# Nanobody designs against a CYTH domain-containing protein from Tissierellia

Target sequence: MLEKEIEVKVLGFEIQDYINMVEKIGAKKISTEEQVNHRFVDAKTEGESYLRLREVDGKGYFTLKERSSSQNARVNSELTTEISEPKTFLEIADKLGIIYTSESKKRIKYVLEDFVFDIDKWSDGVYPFPYMEIEAKSTEALQSIIARLGISEEHISTKSIKELKDSLKSL

Starting nanobody, numbered sequentially along the chain: QVQLQESGGGLVQAGGSLRLSCVASGRTVRYLLSVWFRQAPGKERKFVAAIEFPLTYYAESVKGRFTISRDNAKNTVHLQMNSLKPEDTAVYYCHSDLSRSPPGYWGKGTQVTVSS

Folding the sequences together gives this model.
Amino acid sequence: MLEKEIEVKVLGFEIQDYINMVEKIGAKKISTEEQVNHRFVDAKTEGESYLRLREVDGKGYFTLKERSSSQNARVNSELTTEISEPKTFLEIADKLGIIYTSESKKRIKYVLEDFVFDIDKWSDGVYPFPYMEIEAKSTEALQSIIARLGISEEHISTKSIKELKDSLKSL
Amino acid sequence: QVQLQESGGGLVQAGGSLRLSCVASGRTVRYLLSVWFRQAPGKERKFVAAIEFPLTYYAESVKGRFTISRDNAKNTVHLQMNSLKPEDTAVYYCHSDLSRSPPGYWGKGTQVTVSS
Repeated sequence: MLEKEIEVKVLGFEIQDYINMVEKIGAKKISTEEQVNHRFVDAKTEGESYLRLREVDGKGYFTLKERSSSQNARVNSELTTEISEPKTFLEIADKLGIIYTSESKKRIKYVLEDFVFDIDKWSDGVYPFPYMEIEAKSTEALQSIIARLGISEEHISTKSIKELKDSLKSL
Repeated sequence: QVQLQESGGGLVQAGGSLRLSCVASGRTVRYLLSVWFRQAPGKERKFVAAIEFPLTYYAESVKGRFTISRDNAKNTVHLQMNSLKPEDTAVYYCHSDLSRSPPGYWGKGTQVTVSS
């Protein structure tokens, strides 16, 4: 099913600060996930979409993510299906010579009303700083929840994790 | 346009210390992320240290010897370099990025030379 995501990143705080922020406004913890994310290289996805297999608790989620940008939020379209045997899926990809990169991430998920808060930490070799993603139904809702959280605009980013990682690489 | 100016480089003996500074000229803007890179002769530019205030991260080769910091009142980023080694010889570049702006800004670099 194709789903629309409207989101921003919050940067510049520690994991416990993000937890305190969302719990203070009444958000409820849903899960803590240890993820392995496999991103597939595809010439058709150079900068506009990407293909990912996410492993969580022995289950796989295969997603086509298509990006649309705006000044105040990231808007994504997602098409996701479950993969019952992700290890076999990767073995098939390997045998076909399909190239992918694999990276580990810890995610703590909170929900309040129609908002989703994902507090993310990649392994240090991938990206050293934690961040929080906020998902909402509209850009107006995003501005409202940012204000409720008391987060100043300097901490808000519309950059992808790839763009954030690139800021740590030499030109 | 904003320009970054590095300073504090120079010639120092092995085991010595230097403090690099990176100052934004023009407007006082608080950068979310600031990064030091270095480039040795004939080599690629490499990551040294980053600050996403107050969070810091270091390349393995400089952990325990270098400290990155930010003076928010002066919009200045520092790199304190202790226990310098000849292998630290390089041009050091400052890079700063805003969370929402176009691609970030680079300085022109400052030379650090560590003699044995």

All structures and binding outcomes here were predicted by computation, and none was measured.

## 1. R30Y/A50L

With R30Y/A50L, the nanobody was predicted to bind far more loosely than the starting design. In CDR1, R30 had formed a salt bridge with the target's E154, while A50 in CDR2 had rested against its F129. Tyrosine cannot keep that charge pairing, and leucine may have crowded F129. However, the variant could not be placed reliably on the target, so neither explanation could be checked. Both replacements were dropped.

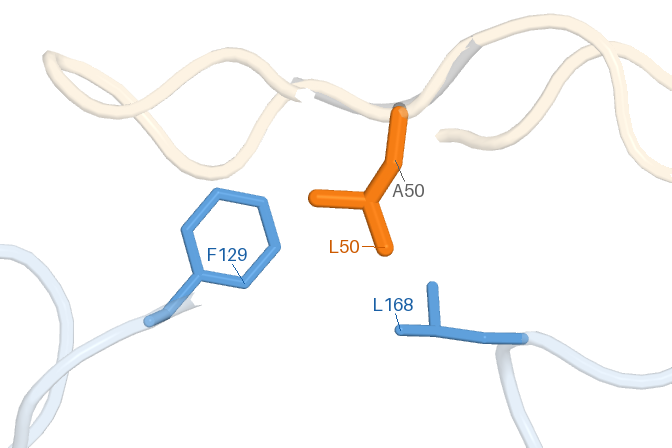
A50L laid onto the earlier design's pose near F129 and L168, with the old side chain gray, the new one orange and target residues blue. Here and below, any dashes link polar atoms that lie close in one sampled model; the text follows the consensus of the predictions, so the two can differ.

## 2. E52M/P103D

Relative to the starting design, E52M/P103D seemed to favor complex formation strongly in the prediction. In CDR2, E52 had touched the target's G12 and F129 and hydrogen-bonded to the G12 backbone. Methionine gave up that bond, kept both neighbors and also reached L11. A flexible, nonpolar side chain plausibly suited this greasy patch better than a carboxylate. Position 103 in CDR3 made no lasting contact either way, though an indirect contribution remained possible. Both replacements were carried forward.

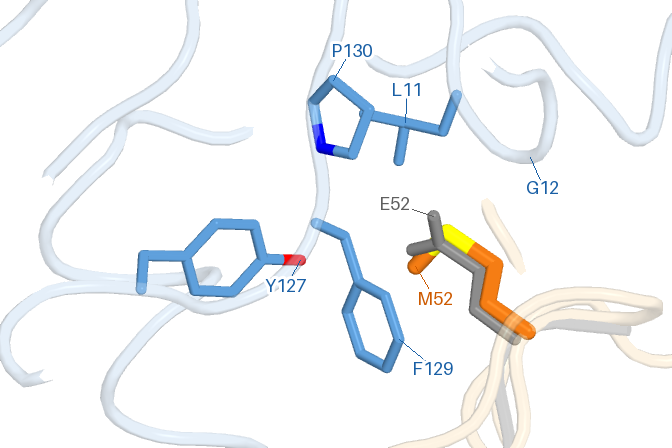
E52M beside target residues L11, G12, Y127 and F129.

## 3. L55Y

Our model estimated that L55Y greatly diminished binding compared with the best design so far. In CDR2, L55 had lain against the target's E14, F129 and P130. Tyrosine kept all three and added F13, so the contacts alone did not explain the loss. Its larger, rigid ring may have fitted poorly here. Leucine stayed.

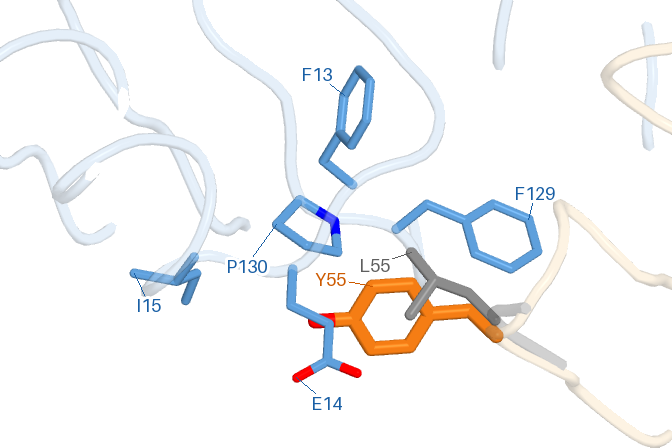
L55Y among target residues F13, E14, F129 and P130.

## 4. Y31F/S99A

With Y31F/S99A, the nanobody was predicted to bind more tightly than the best design so far. In CDR3, S99 had touched the target's S157 and hydrogen-bonded to the backbone of E154 and I156. Alanine lost those bonds but met H155 and formed a hydrogen bond to S157 through its own backbone, suggesting that the hydroxyl was dispensable. Neither aromatic residue at CDR1 position 31 engaged the target consistently. The two effects could not be separated, and both replacements were kept.

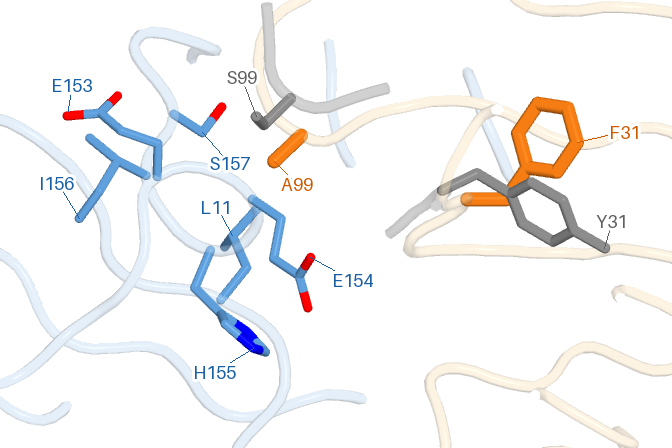
Y31F/S99A with target residues L11, E154, H155, I156 and S157.

## 5. A50L/Y57D

Relative to the best design so far, A50L/Y57D was predicted to disfavor complex formation strongly. Both CDR2 residues had touched the target's F129, and Y57 had also met P128. No dependable binding arrangement emerged for the variant. A50L had now appeared in two heavy losses, but putting a charge beside these nonpolar rings was another possible cause. Neither replacement was kept.

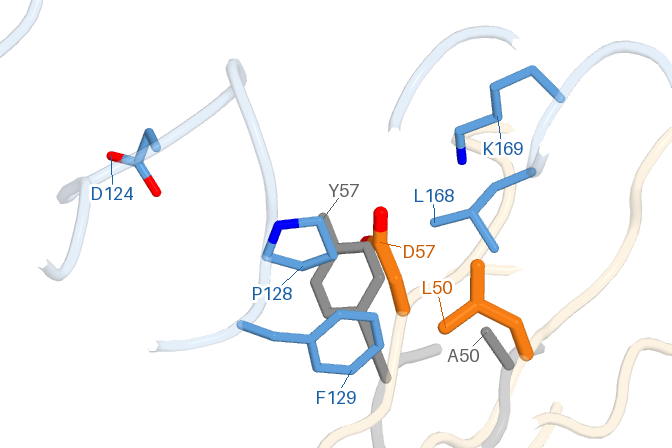
A50L/Y57D near target residues P128, F129 and L168.

## 6. L32A/Y57M

Our model estimated that L32A/Y57M sharply diminished binding compared with the best design so far. The binder's L32 in CDR1 had leaned on the target's L11, and its Y57 on P128 and F129. Alanine may have been too short to reach L11, and methionine lacks tyrosine's flat face. The variant's position on the target was too uncertain to tell which mattered, and both were discarded.

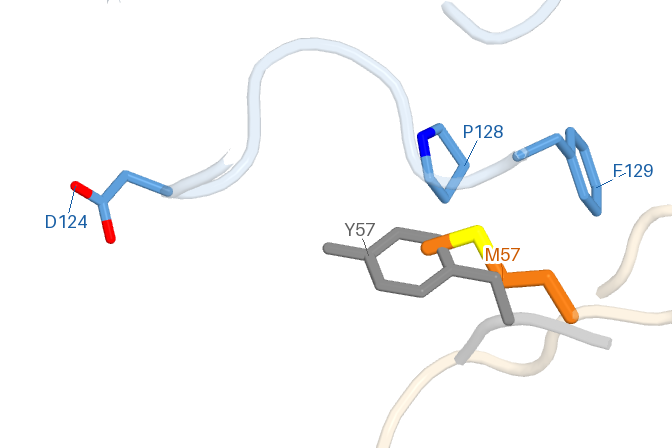
Y57M near target residues D124, P128 and F129.

## 7. R30K/L32Q

With R30K/L32Q, the nanobody was predicted to bind about as well as the best design so far. R30 had by now only grazed the target's E154, and lysine made fuller contact. Glutamine preserved leucine's contact with L11 and added hydrogen bonds to the target backbone at E154 and I156. Elsewhere, the binder's R70 gained a salt bridge to E154, while its L98 lost a backbone hydrogen bond to K159. Such gains and losses may have canceled, and the pair was not adopted.

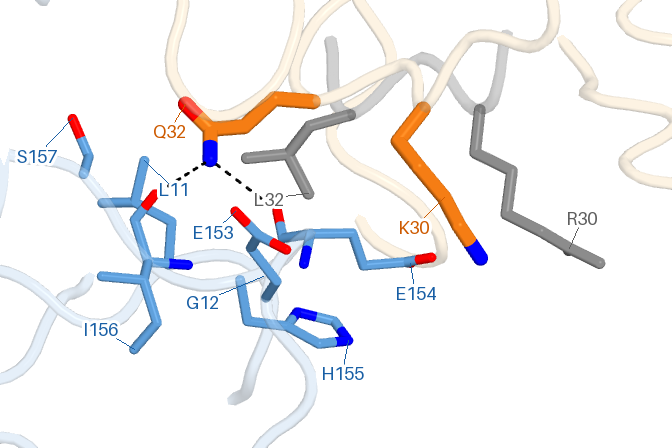
R30K/L32Q with target residues L11, E154 and I156.

## 8. Y57D

Relative to the best design so far, Y57D seemed to leave predicted complex formation essentially unaffected. Aspartate touched the target's P128 and F129 just as tyrosine had, so an aromatic ring appeared unnecessary. This pointed to A50L, alone or in combination, as the likelier source of the loss in design 5. Tyrosine was retained.

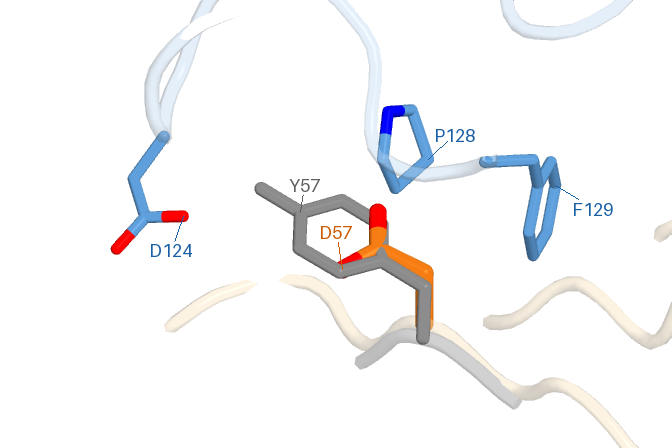
Y57D beside target residues P128 and F129.

## 9. D97S

Our model estimated that D97S did not appreciably change binding from the best design so far. In CDR3, D97 had hydrogen-bonded to the target's S167, whereas the shorter serine merely brushed K159. That bond apparently contributed little overall, perhaps because it only replaced bonds to water. Aspartate stayed.

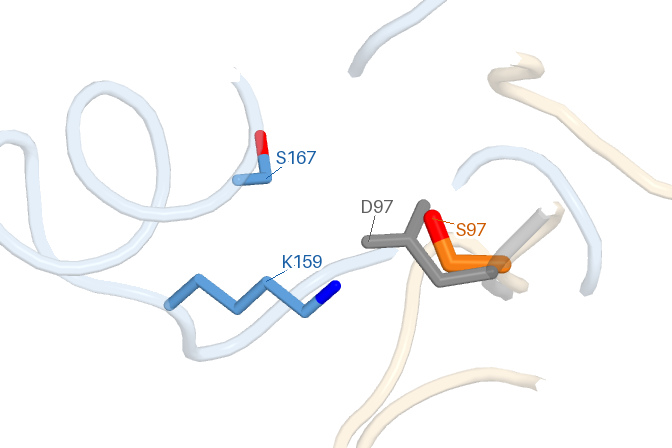
D97S near target residues K159 and S167.

## 10. V35L

With V35L, the nanobody was predicted to bind more loosely than the best design so far. At the end of CDR1, V35 had only skimmed the target's S167 and L168. Leucine made fuller contact with L168, but the binder's A99 lost touch with H155. The extra bulk may have nudged the nanobody away from its better fit. Valine was kept.

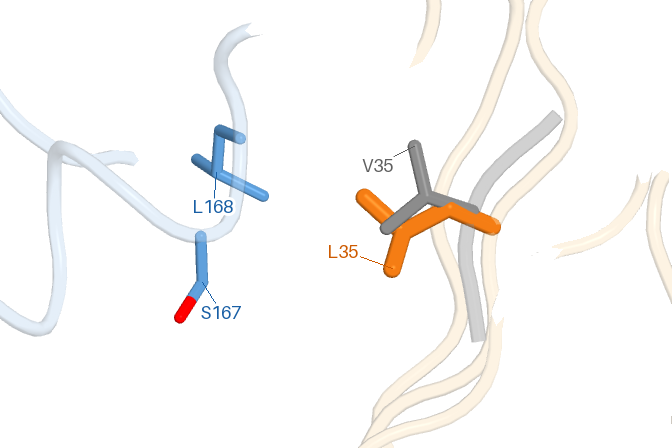
V35L beside target residues S167 and L168.

## 11. L33F/D97L

Relative to the best design so far, L33F/D97L was predicted to disfavor complex formation. In CDR1, phenylalanine extended L33's contact with the target's L168 to F129, L164 and S167. Leucine at 97 lay against K159 and S167 but could not form aspartate's hydrogen bond. Among other shifts, the binder's M52 lost G12, and its L98 lost the backbone bond to K159. Added bulk may have displaced these contacts, though neither replacement could be singled out. Both were dropped.

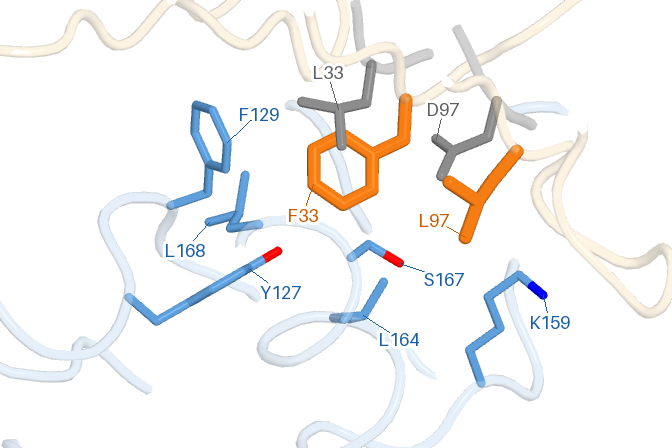
L33F/D97L among target residues F129, K159, L164, S167 and L168.

## 12. P54G

Our model estimated that P54G boosted binding over the best design so far. In CDR2, proline had made only glancing contact with the target's E14, and glycine made no persistent contact. The neighboring binder residue F53, however, now reached the target's G12 and E154, and L33 gained S167. Contacts from the binder's A50 to F129, L55 to P130 and A99 to H155 were lost. Glycine's backbone freedom probably let the loop settle and bring F53 into play. P54G was carried forward.

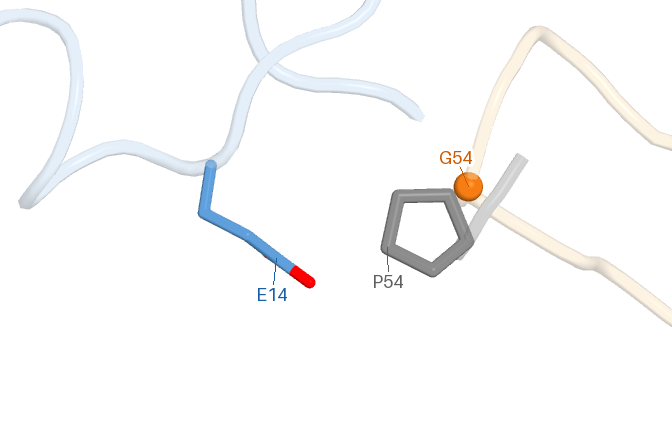
P54G near target residue E14.

## 13. Y57D

With Y57D introduced alongside G54, the nanobody was predicted to bind much like the best design so far. Aspartate again preserved tyrosine's contacts with the target's P128 and F129, suggesting that this position's tolerance survived the loop change. Tyrosine remained.

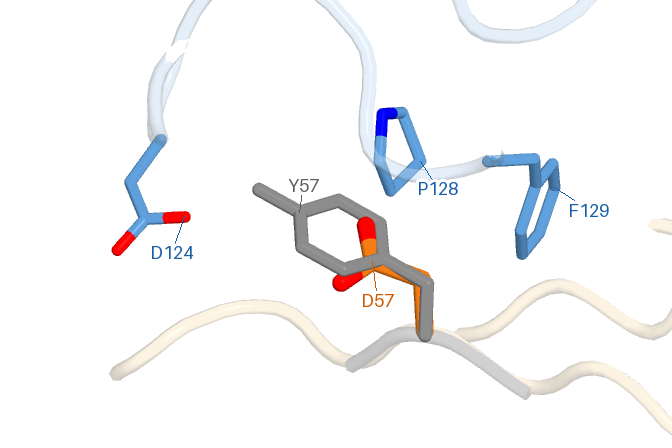
Y57D beside target residues D124, P128 and F129.

## 14. M52E/A99S

Relative to the best design so far, restoring two starting residues with M52E/A99S was predicted to disfavor complex formation. Glutamate hydrogen-bonded to the target's Y127 and G12 backbone but lost methionine's contact with L11. Serine lost alanine's hold on S157, and the binder's L98 and R100 lost hydrogen bonds to K159 and I156. This supported the value of M52, A99 or both, and they were retained.

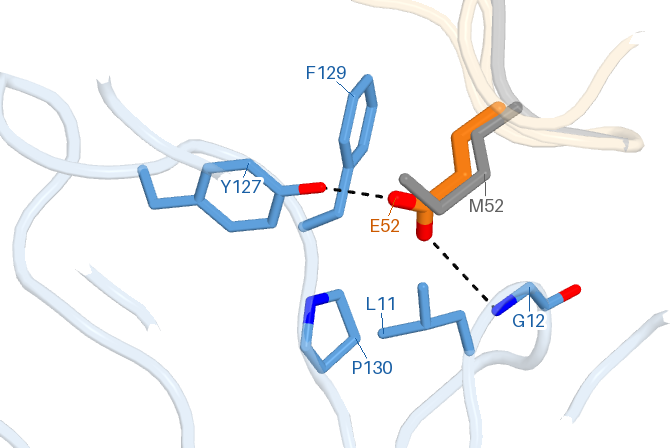
M52E among target residues L11, G12, Y127 and F129.

## 15. L33Y/L98A

Our model estimated that L33Y/L98A diminished binding compared with the best design so far. Tyrosine hydrogen-bonded to the target's S167 but gave up leucine's nonpolar contact with L168. In CDR3, A98 scarcely met K159, and L98's backbone bond to it was gone. The binder's S101 picked up a bond to K159, but R100 let go of I156. Since alanine has the same backbone groups as leucine, the loop had probably shifted, though either replacement could have been responsible. Neither was kept.

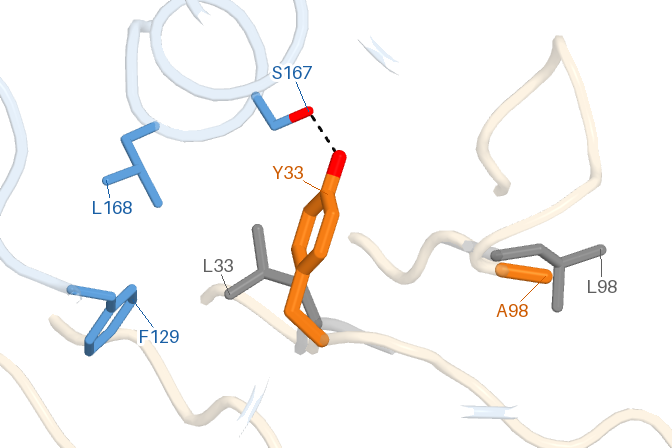
L33Y/L98A with target residues F129, S167 and L168.

## The best design and what the target favored

Design 12, carrying Y31F/E52M/P54G/S99A/P103D, was the best overall. It had a confidently modelled interface and was predicted to bind far better than the starting nanobody.

Final sequence: QVQLQESGGGLVQAGGSLRLSCVASGRTVRFLLSVWFRQAPGKERKFVAAIMFGLTYYAESVKGRFTISRDNAKNTVHLQMNSLKPEDTAVYYCHSDLARSPDGYWGKGTQVTVSS

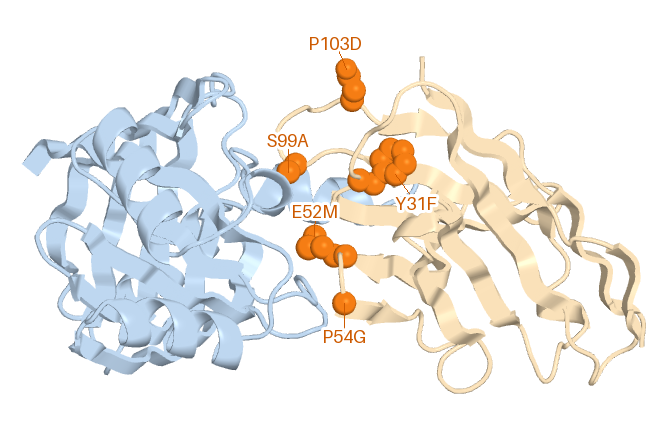
The final complex, with the target pale blue, the binder pale orange and side chains that differ from the start as orange spheres.

The predictions favored nonpolar side chains against the target's L11, G12 and F129, supplied by the binder's L32, M52 and L55, with a flexible G54 apparently helping F53 make contact. The target's L168 was covered by the binder's L33 and framework F37, while framework R45 held the target's S170.

Along the target's E153 to K159 stretch, the predictions favored a design with basic side chains and backbone hydrogen bonds. The binder's R30 and R100 paired with E154 and E153, while the backbones of L98 and a small A99 bonded to K159 and S157. Its D97 engaged K159 and S167, although serine served about as well. Position 57 accepted aspartate, and positions 30 and 32 accepted lysine and glutamine together.

The predictions mainly argued against added bulk. Tyrosine at binder position 55 and leucine at 35 each hurt alone, while leucine at 50 and aromatic rings at 33 appeared only in pairs that fared worse. A bigger side chain that touched more of this target was no guarantee of tighter predicted binding.